# Shaping a nanobody against a Desulfacinum infernum protein

The starting design was a nanobody (VHH) modelled against a putative zinc- or iron-chelating domain-containing protein from Desulfacinum infernum.

Target sequence: MSRKSYGAPDFTLEDLYAMIPEMQCIDGCTECCRRFGVPSRTPLEDARIREYLASQGRTVLPAQGTTCPYLTDRGCTIYPVRPFTCRLFGTSPNYLCPHGARPLELLHEDLEAEIFARYQDFFHRGA

Starting design: QVQLQESGGGLVQPGGSLRLSCAASGRTFSSARHSWFRQAPGKEREFVAVAFFKFGLSFYADSVQGRFTVSRDDAKNTVYLQMNSLKPEDTAVYYCAISQLDRYGGRYSYWGQGTQVTVSS

A model of the two together, with the target as the first chain:
Amino acid sequence: MSRKSYGAPDFTLEDLYAMIPEMQCIDGCTECCRRFGVPSRTPLEDARIREYLASQGRTVLPAQGTTCPYLTDRGCTIYPVRPFTCRLFGTSPNYLCPHGARPLELLHEDLEAEIFARYQDFFHRGA
Amino acid sequence: QVQLQESGGGLVQPGGSLRLSCAASGRTFSSARHSWFRQAPGKEREFVAVAFFKFGLSFYADSVQGRFTVSRDDAKNTVYLQMNSLKPEDTAVYYCAISQLDRYGGRYSYWGQGTQVTVSS
Repeated sequence: MSRKSYGAPDFTLEDLYAMIPEMQCIDGCTECCRRFGVPSRTPLEDARIREYLASQGRTVLPAQGTTCPYLTDRGCTIYPVRPFTCRLFGTSPNYLCPHGARPLELLHEDLEAEIFARYQDFFHRGA
Repeated sequence: QVQLQESGGGLVQPGGSLRLSCAASGRTFSSARHSWFRQAPGKEREFVAVAFFKFGLSFYADSVQGRFTVSRDDAKNTVYLQMNSLKPEDTAVYYCAISQLDRYGGRYSYWGQGTQVTVSS
């Protein structure tokens, strides 16, 4: 695999998220939202979440044990801006859903490597 | 709304080539995920290829790596799957798919109806 320029100015979070396959979750399942607490996120993702919350008159929420504080009876309240880790879970052989939910396409090894390389750059592209 | 139509399937001898087309109607985004899948009778659907044309990236299933190539004609809003050195195990209905995100993170997926490829002597 040839090397690629990571974090190029025209490569966005939306471009990164589009590389991740869509999960076909079990209807009503929120078990992953109860396992990881506050989702890990890059500075750029954090800014994106704060902006989304502010547009709704809301602010960031503190951790509440292993249950994501953004989970409600109606599901994830930050779903449109959910960070990389929430989108990735279940899509890779390295991060399979324990309840058997699968995407239409499990991440191929080379694609997964490309995704993580690009994701790592966003840890260094902070606010 | 996007509608996809595959074409270019048919009967070919082992070692032959075919080019499949996936013509899209409607708006496709430059960041869209373009995929090809295939399904042989009695088997589960199998990933074939994925491309992210904005960045010149494409990835292939191991079984087709080096034989299949994805490309796009922007003027025709059409994606191609060039299949070379075809083998009997490539026999399947081939489907193209597009997945794209809206500004609110909603993912919309669109599928073609499929085109039959048969590799037989």

Numbering runs sequentially along each chain, not by an antibody scheme. All structures and effects on binding were computed, and none was measured.

The binder straddled two stretches of the target. Binder R33, K54, F55, L101 and R107 lay along target D10 to E22, a helix and its flanking loops. Binder L57, F59 and several framework residues met target L104 to E114, while binder F52 bridged the stretches. Each step below changed the best design so far, called the reference.

## Step 1: F55L

F55L replaced a CDR2 ring that rested against target D10, F11 and D15. Per the predictions, it appeared to boost binding, and the variant became the reference. Leucine kept target F11 and D15 and traded D10 for M19, plausibly a better partner for a nonpolar side chain.

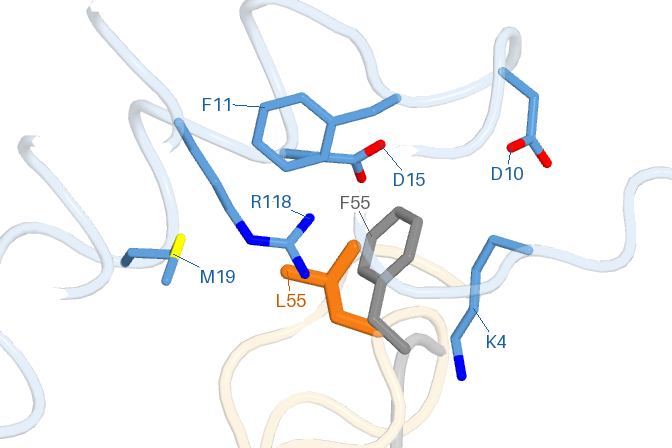
F55L, with the old side chain gray, the new one orange, and target residues including D10, F11, D15 and M19 blue. Here and below, any dashes link polar atoms that lie close in one sampled model; some don't hold up in repeat predictions, and the text doesn't count them.

## Step 2: F29S and G106M

F29S removed a CDR1 ring with no lasting target contact, and G106M added a side chain where CDR3 grazed target P80. The pair probably improved predicted binding, and both were carried forward. Binder S29 hydrogen-bonded to target E14, and M106 lay against target Y79 and P80. Binder S31 and S109 also gained hydrogen bonds, to target D15 and E22 respectively. Either change could have been responsible.

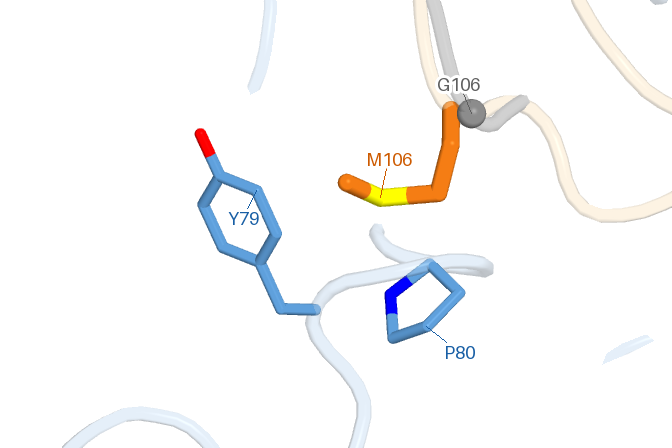
G106M beside target Y79 and P80.

## Step 3: L101R

L101R put a charge where a CDR3 leucine covered target E14, Y17 and A18. In simulations of the complex, the variant bound far less favorably than the reference. Arginine formed a salt bridge with target E14 but left Y17 and A18 and approached the target's positive R48. Binder S29 and R107 lost hydrogen bonds too. Lost contacts and repulsion likely outweighed the bridge.

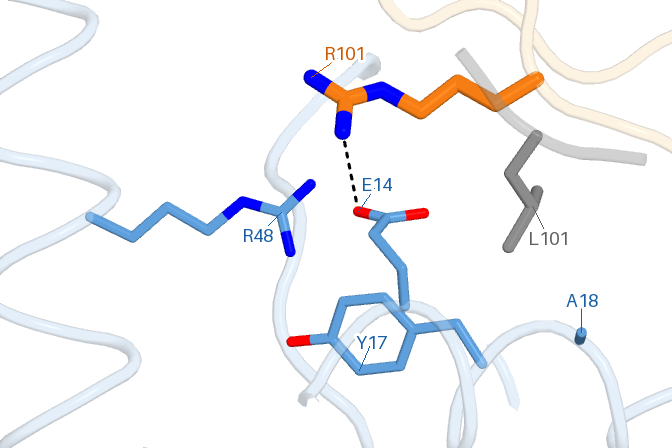
L101R among target E14, Y17, A18 and R48.

## Step 4: S29D, L101F and R107Y

S29D replaced the serine bonded to target E14, L101F enlarged the leucine on the helix, and R107Y replaced an arginine that touched target E22 and bonded to the backbone of Y17 and I20. Carrying all three, the nanobody was predicted to be a weaker binder than the reference. Those hydrogen bonds vanished, and binder F101 missed target A18, though the cost could not be assigned to one change.

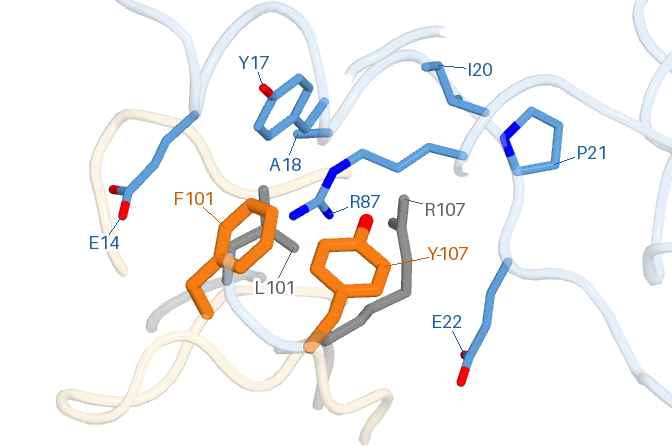
L101F and R107Y near target E14, Y17, A18, I20 and E22.

## Step 5: F52Y, R107Q and S109T

F52Y added a hydroxyl to the ring on target M19 and L111, R107Q shortened the backbone-bonding arginine, and S109T altered the serine bonded to target E22. By the calculations, the set appeared to compromise binding severely. Binder Y52 bonded to the backbone of target M19 as binder R33 shifted from there to I20, suggesting competition. Binder Q107 held target I20 but not Y17, and T109 released target E22. Any of these might have contributed.

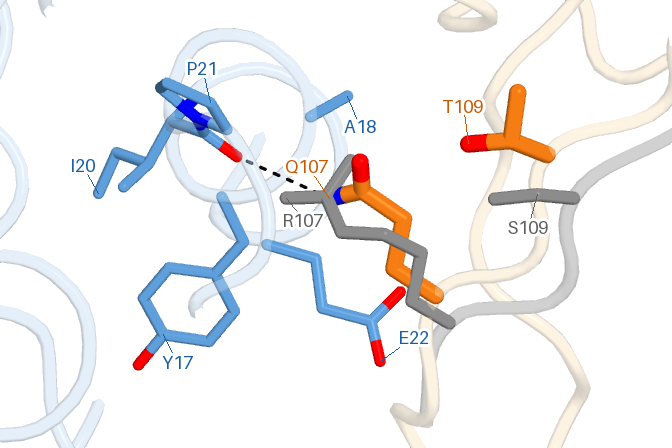
R107Q and S109T near target Y17, I20 and E22.

## Step 6: R107Y

R107Y alone replaced the arginine that met target Y17, I20 and E22. It probably made no difference to modelled binding and was not kept. Tyrosine retained the backbone bond to target Y17 and leaned on Y17 and E22. That added packing may have offset losing the bond to target I20 and the one from binder S109.

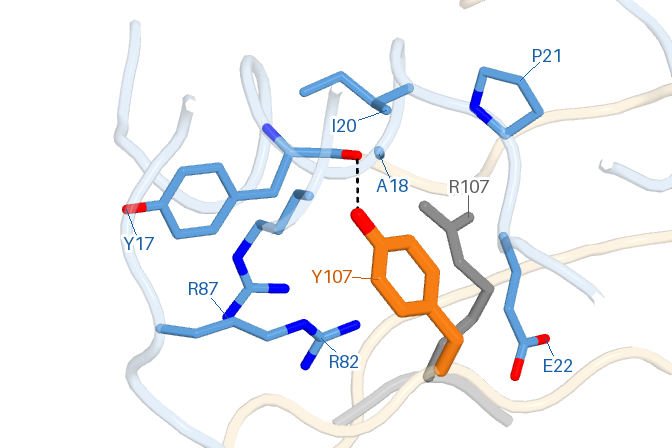
R107Y with target Y17, I20, E22 and their neighbours.

## Step 7: S58T

S58T added a methyl group to a CDR2 residue that made no sustained target contact. In simulations, the variant bound as favorably as the reference, which stayed. Threonine did not engage the target either, likely explaining the indifference.

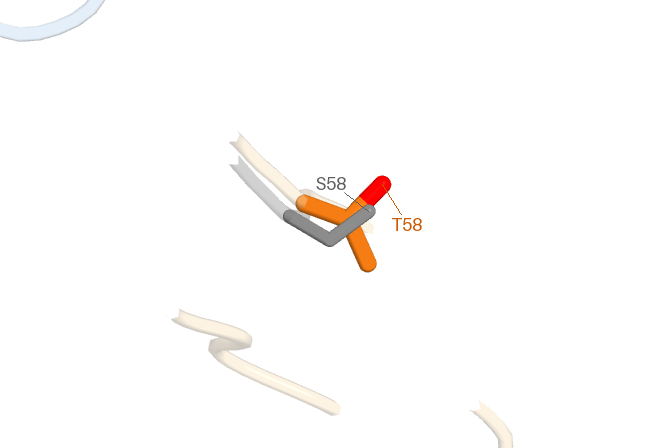
S58T, with no target residue near enough to draw.

## Step 8: V50I

V50I enlarged a CDR2 valine that just brushed target L111. Carrying it, the nanobody was expected to bind more weakly than the reference. Isoleucine brushed target E105 instead, and binder S109 lost its bond to target E22. These small shifts did not clearly explain the decline.

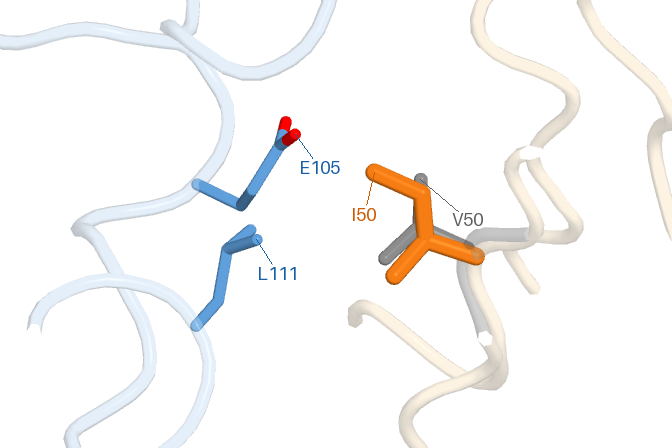
V50I near target E105 and L111.

## Step 9: F59S

F59S removed a CDR2 ring lying on target D110 and L111. Per the predictions, it appeared neutral, and phenylalanine stayed. Serine still reached target L111, while binder F52 gained target A18 and the backbone of binder Y104 bonded to target R48. The ring seemed dispensable, perhaps because other contacts adjusted.

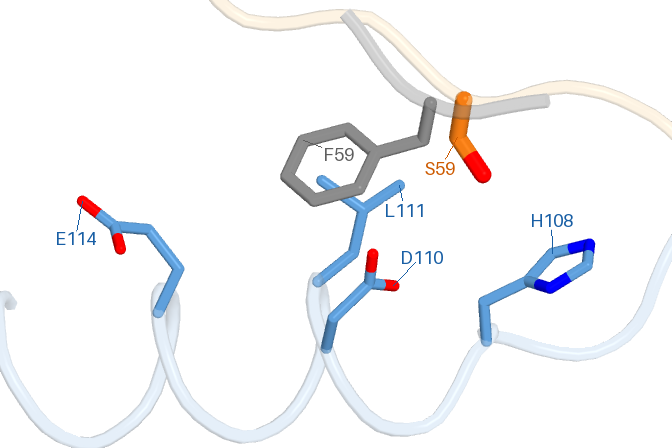
F59S beside target H108, D110, L111 and E114.

## Step 10: L101W

L101W placed a bulky aromatic where leucine met target E14, Y17 and A18. It probably impaired computed binding. Tryptophan kept target Y17 and A18 but lost E14, and binder R107 gave up its backbone bond to target Y17 while gaining a salt bridge with E22. The site seemed to need a matching shape as well as hydrophobicity.

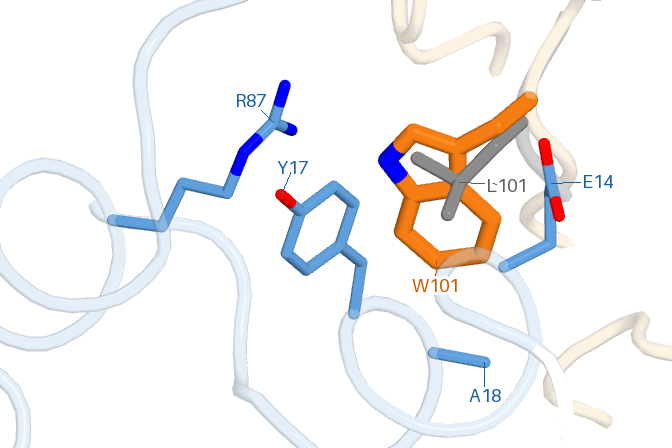
L101W among target E14, Y17, A18 and R87.

## Step 11: R33E and L55N

R33E reversed the charge of an arginine that bonded to the backbone of target A18 and M19, touched P21 and paired with E105. L55N put a polar amide in place of the leucine on target F11, D15 and M19. In simulations, the variant bound far less favorably than the reference. No reliable arrangement of the complex emerged, so repulsion from target E105 and lost nonpolar packing were only plausible causes.

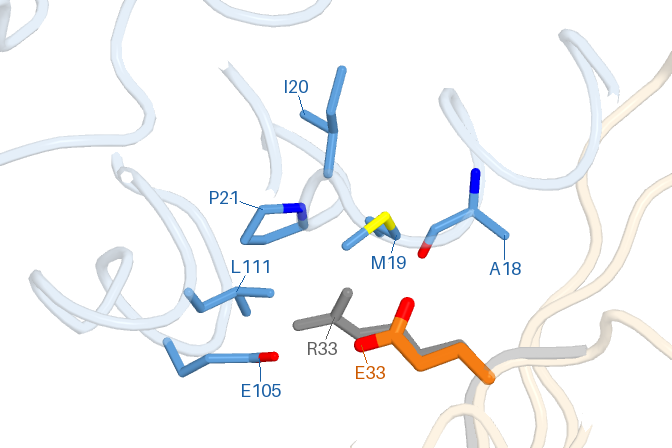
R33E laid onto the reference's pose, near target A18, M19, P21 and E105.

## Step 12: F52R, L101Y and G105A

F52R replaced the ring on target M19 and L111, L101Y the leucine on the target helix, and G105A a glycine whose backbone bonded to target R87. Carrying these, the nanobody was predicted to be a far weaker binder than the reference. It could not be placed on the target with confidence. A charge in a nonpolar site or excess bulk at binder position 101 might have been responsible.

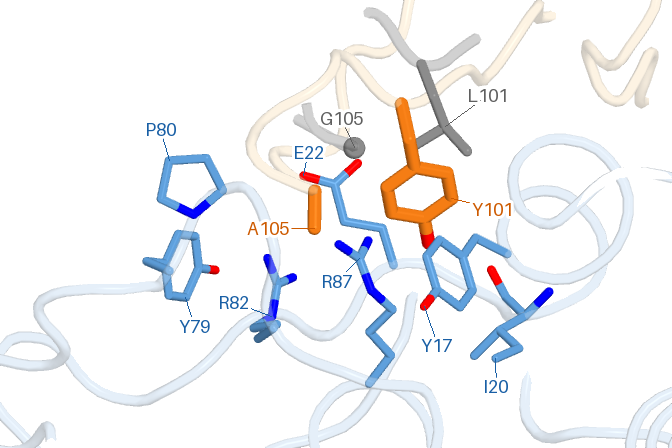
L101Y and G105A laid onto the reference's pose, near target Y17, P80 and R87.

## Step 13: S31H

S31H enlarged a CDR1 serine that sat against target E14 and D15 and hydrogen-bonded to D15. By the calculations, it appeared to compromise binding. Histidine touched both acids without that bond, and binder S29 lost its bond to target E14. A small hydroxyl probably suited these carboxylates better than a ring.

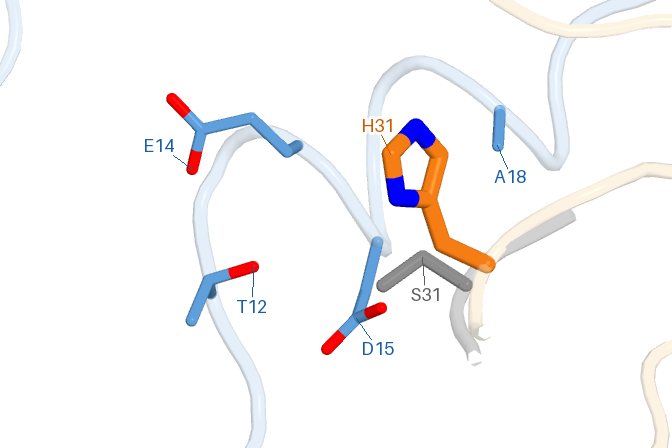
S31H beside target T12, E14, D15 and A18.

## Step 14: S29A, S31D and V50N

S29A and S31D replaced the serines bonded to target E14 and D15, and V50N replaced the valine skimming target L111. Together they probably impaired predicted binding greatly. The model gave no trustworthy placement from which to read contacts, but removing hydrogen-bond donors and setting an acid beside two target acids was a plausible cause.

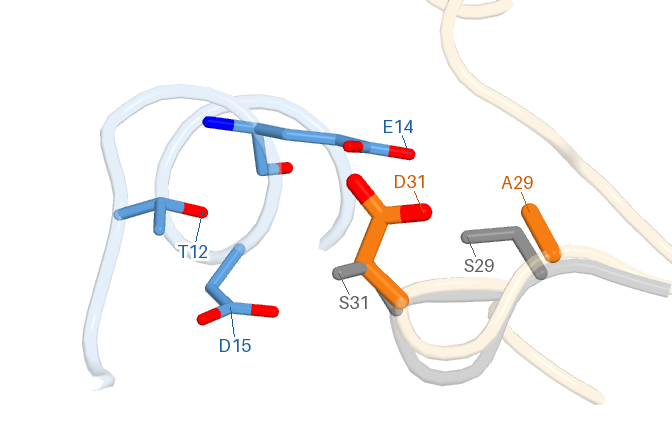
S31D and S29A laid onto the reference's pose, near target T12, E14 and D15.

## Step 15: R107Q

R107Q alone replaced the arginine bonded to the backbone of target Y17 and I20. In simulations, the variant bound about as favorably as the reference and was not adopted. Glutamine only grazed target I20 and E22, so those bonds seemed dispensable. The loss in step 5 therefore likely involved F52Y, S109T or the combination.

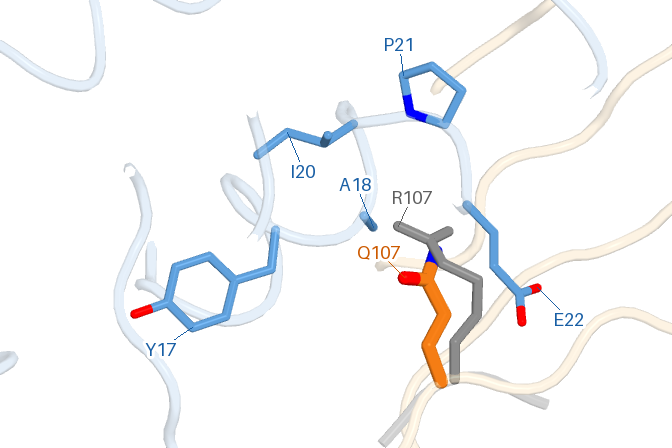
R107Q near target Y17, I20 and E22.

## Step 16: G105F

G105F gave a ring to the CDR3 glycine whose backbone bonded to target R87. Carrying it, the nanobody was expected to bind no differently from the reference, so glycine stayed. Phenylalanine settled against target L13, E14, Y17 and R48, perhaps just compensating for the lost hydrogen bond.

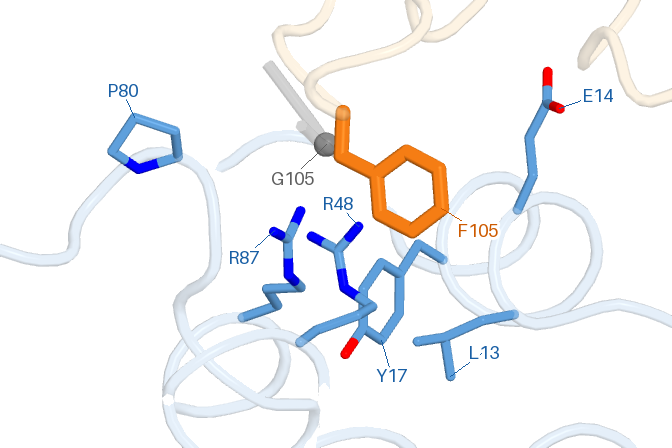
G105F among target L13, E14, Y17, R48 and R87.

## Step 17: L57I, L101I and Y104F

L57I reshaped the leucine on target E114, and L101I the one on target E14, Y17 and A18. Y104F trimmed a tyrosine that touched target P80 and shared a backbone bond with V81. Per the predictions, the set appeared neutral and was not kept. Binder I101 preserved leucine's contacts, whereas I57 and F104 touched only lightly and S29 lost its bond. Similar size and chemistry may have made the swaps tolerable.

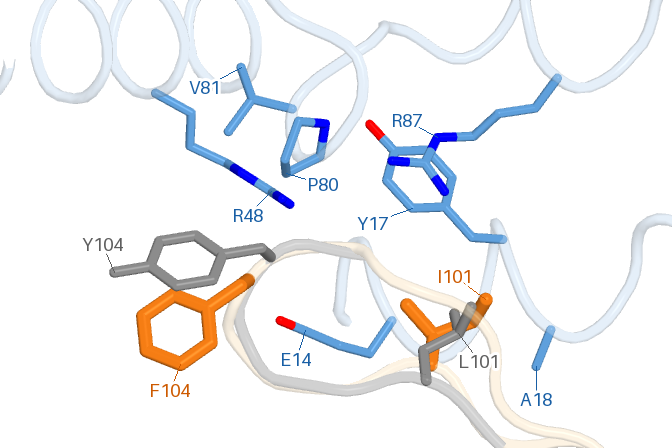
L101I and Y104F near target E14, Y17, A18, P80 and V81.

## Step 18: S99T, Q100E and R107Y

S99T and Q100E altered CDR3 residues with no stable target contact, while R107Y replaced the arginine on target Y17, I20 and E22. The combination probably improved modelled binding, and it became the reference. Tyrosine now kept both backbone bonds while resting on target Y17 and E22. The backbone of binder Y104 bonded to target R48, and binder S109 lost its bond. Binder T99 and E100 still made no lasting contact, but since R107Y alone had been neutral, one or both may have helped by shaping the loop.

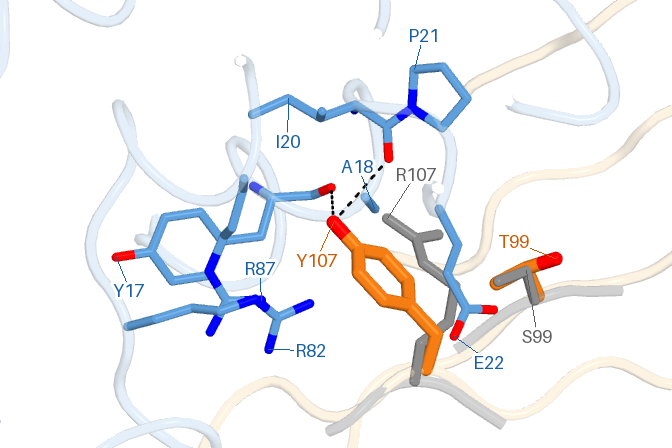
R107Y and S99T, shown with target Y17, I20 and E22.

## What this target wanted

The best design came from step 18 and carried F29S, F55L, S99T, Q100E, G106M and R107Y. It was predicted to bind far better than the start, through a confidently modelled interface.

Final design: QVQLQESGGGLVQPGGSLRLSCAASGRTSSSARHSWFRQAPGKEREFVAVAFFKLGLSFYADSVQGRFTVSRDDAKNTVYLQMNSLKPEDTAVYYCAITELDRYGMYYSYWGQGTQVTVSS

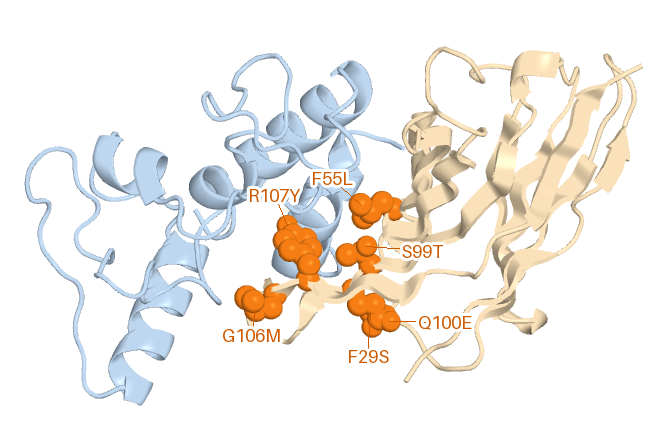
The final complex, with the target pale blue, the binder pale orange and side chains that differ from the start as orange spheres.

The predictions favored a close fit along target D10 to E22. Serines at binder positions 29 and 31 suited target E14 and D15, and binder K54 paired with D15. A medium aliphatic residue at binder 101 covered target Y17 and A18, leucine at 55 met target F11 and M19, and phenylalanine at 52 spanned target M19 and L111. Binder R33 held the target backbone, though it and F52 were changed only in combinations.

In CDR3, the favored design set M106 on target Y79 and P80 and, in the company of T99 and E100, Y107 on target Y17 and E22. Binder F37, F47, D62 and W111 met the target's L104 to H108 loop but were never varied. Binder positions 58, 59, 105 and 107 tolerated the single changes tried.

The predictions argued against arginine or large rings at binder 101, histidine at 31 and isoleucine at 50. Less certainly, because only combinations tested them, they also disfavored acids at binder 29, 31 or 33 and polar or charged replacements at 52 and 55.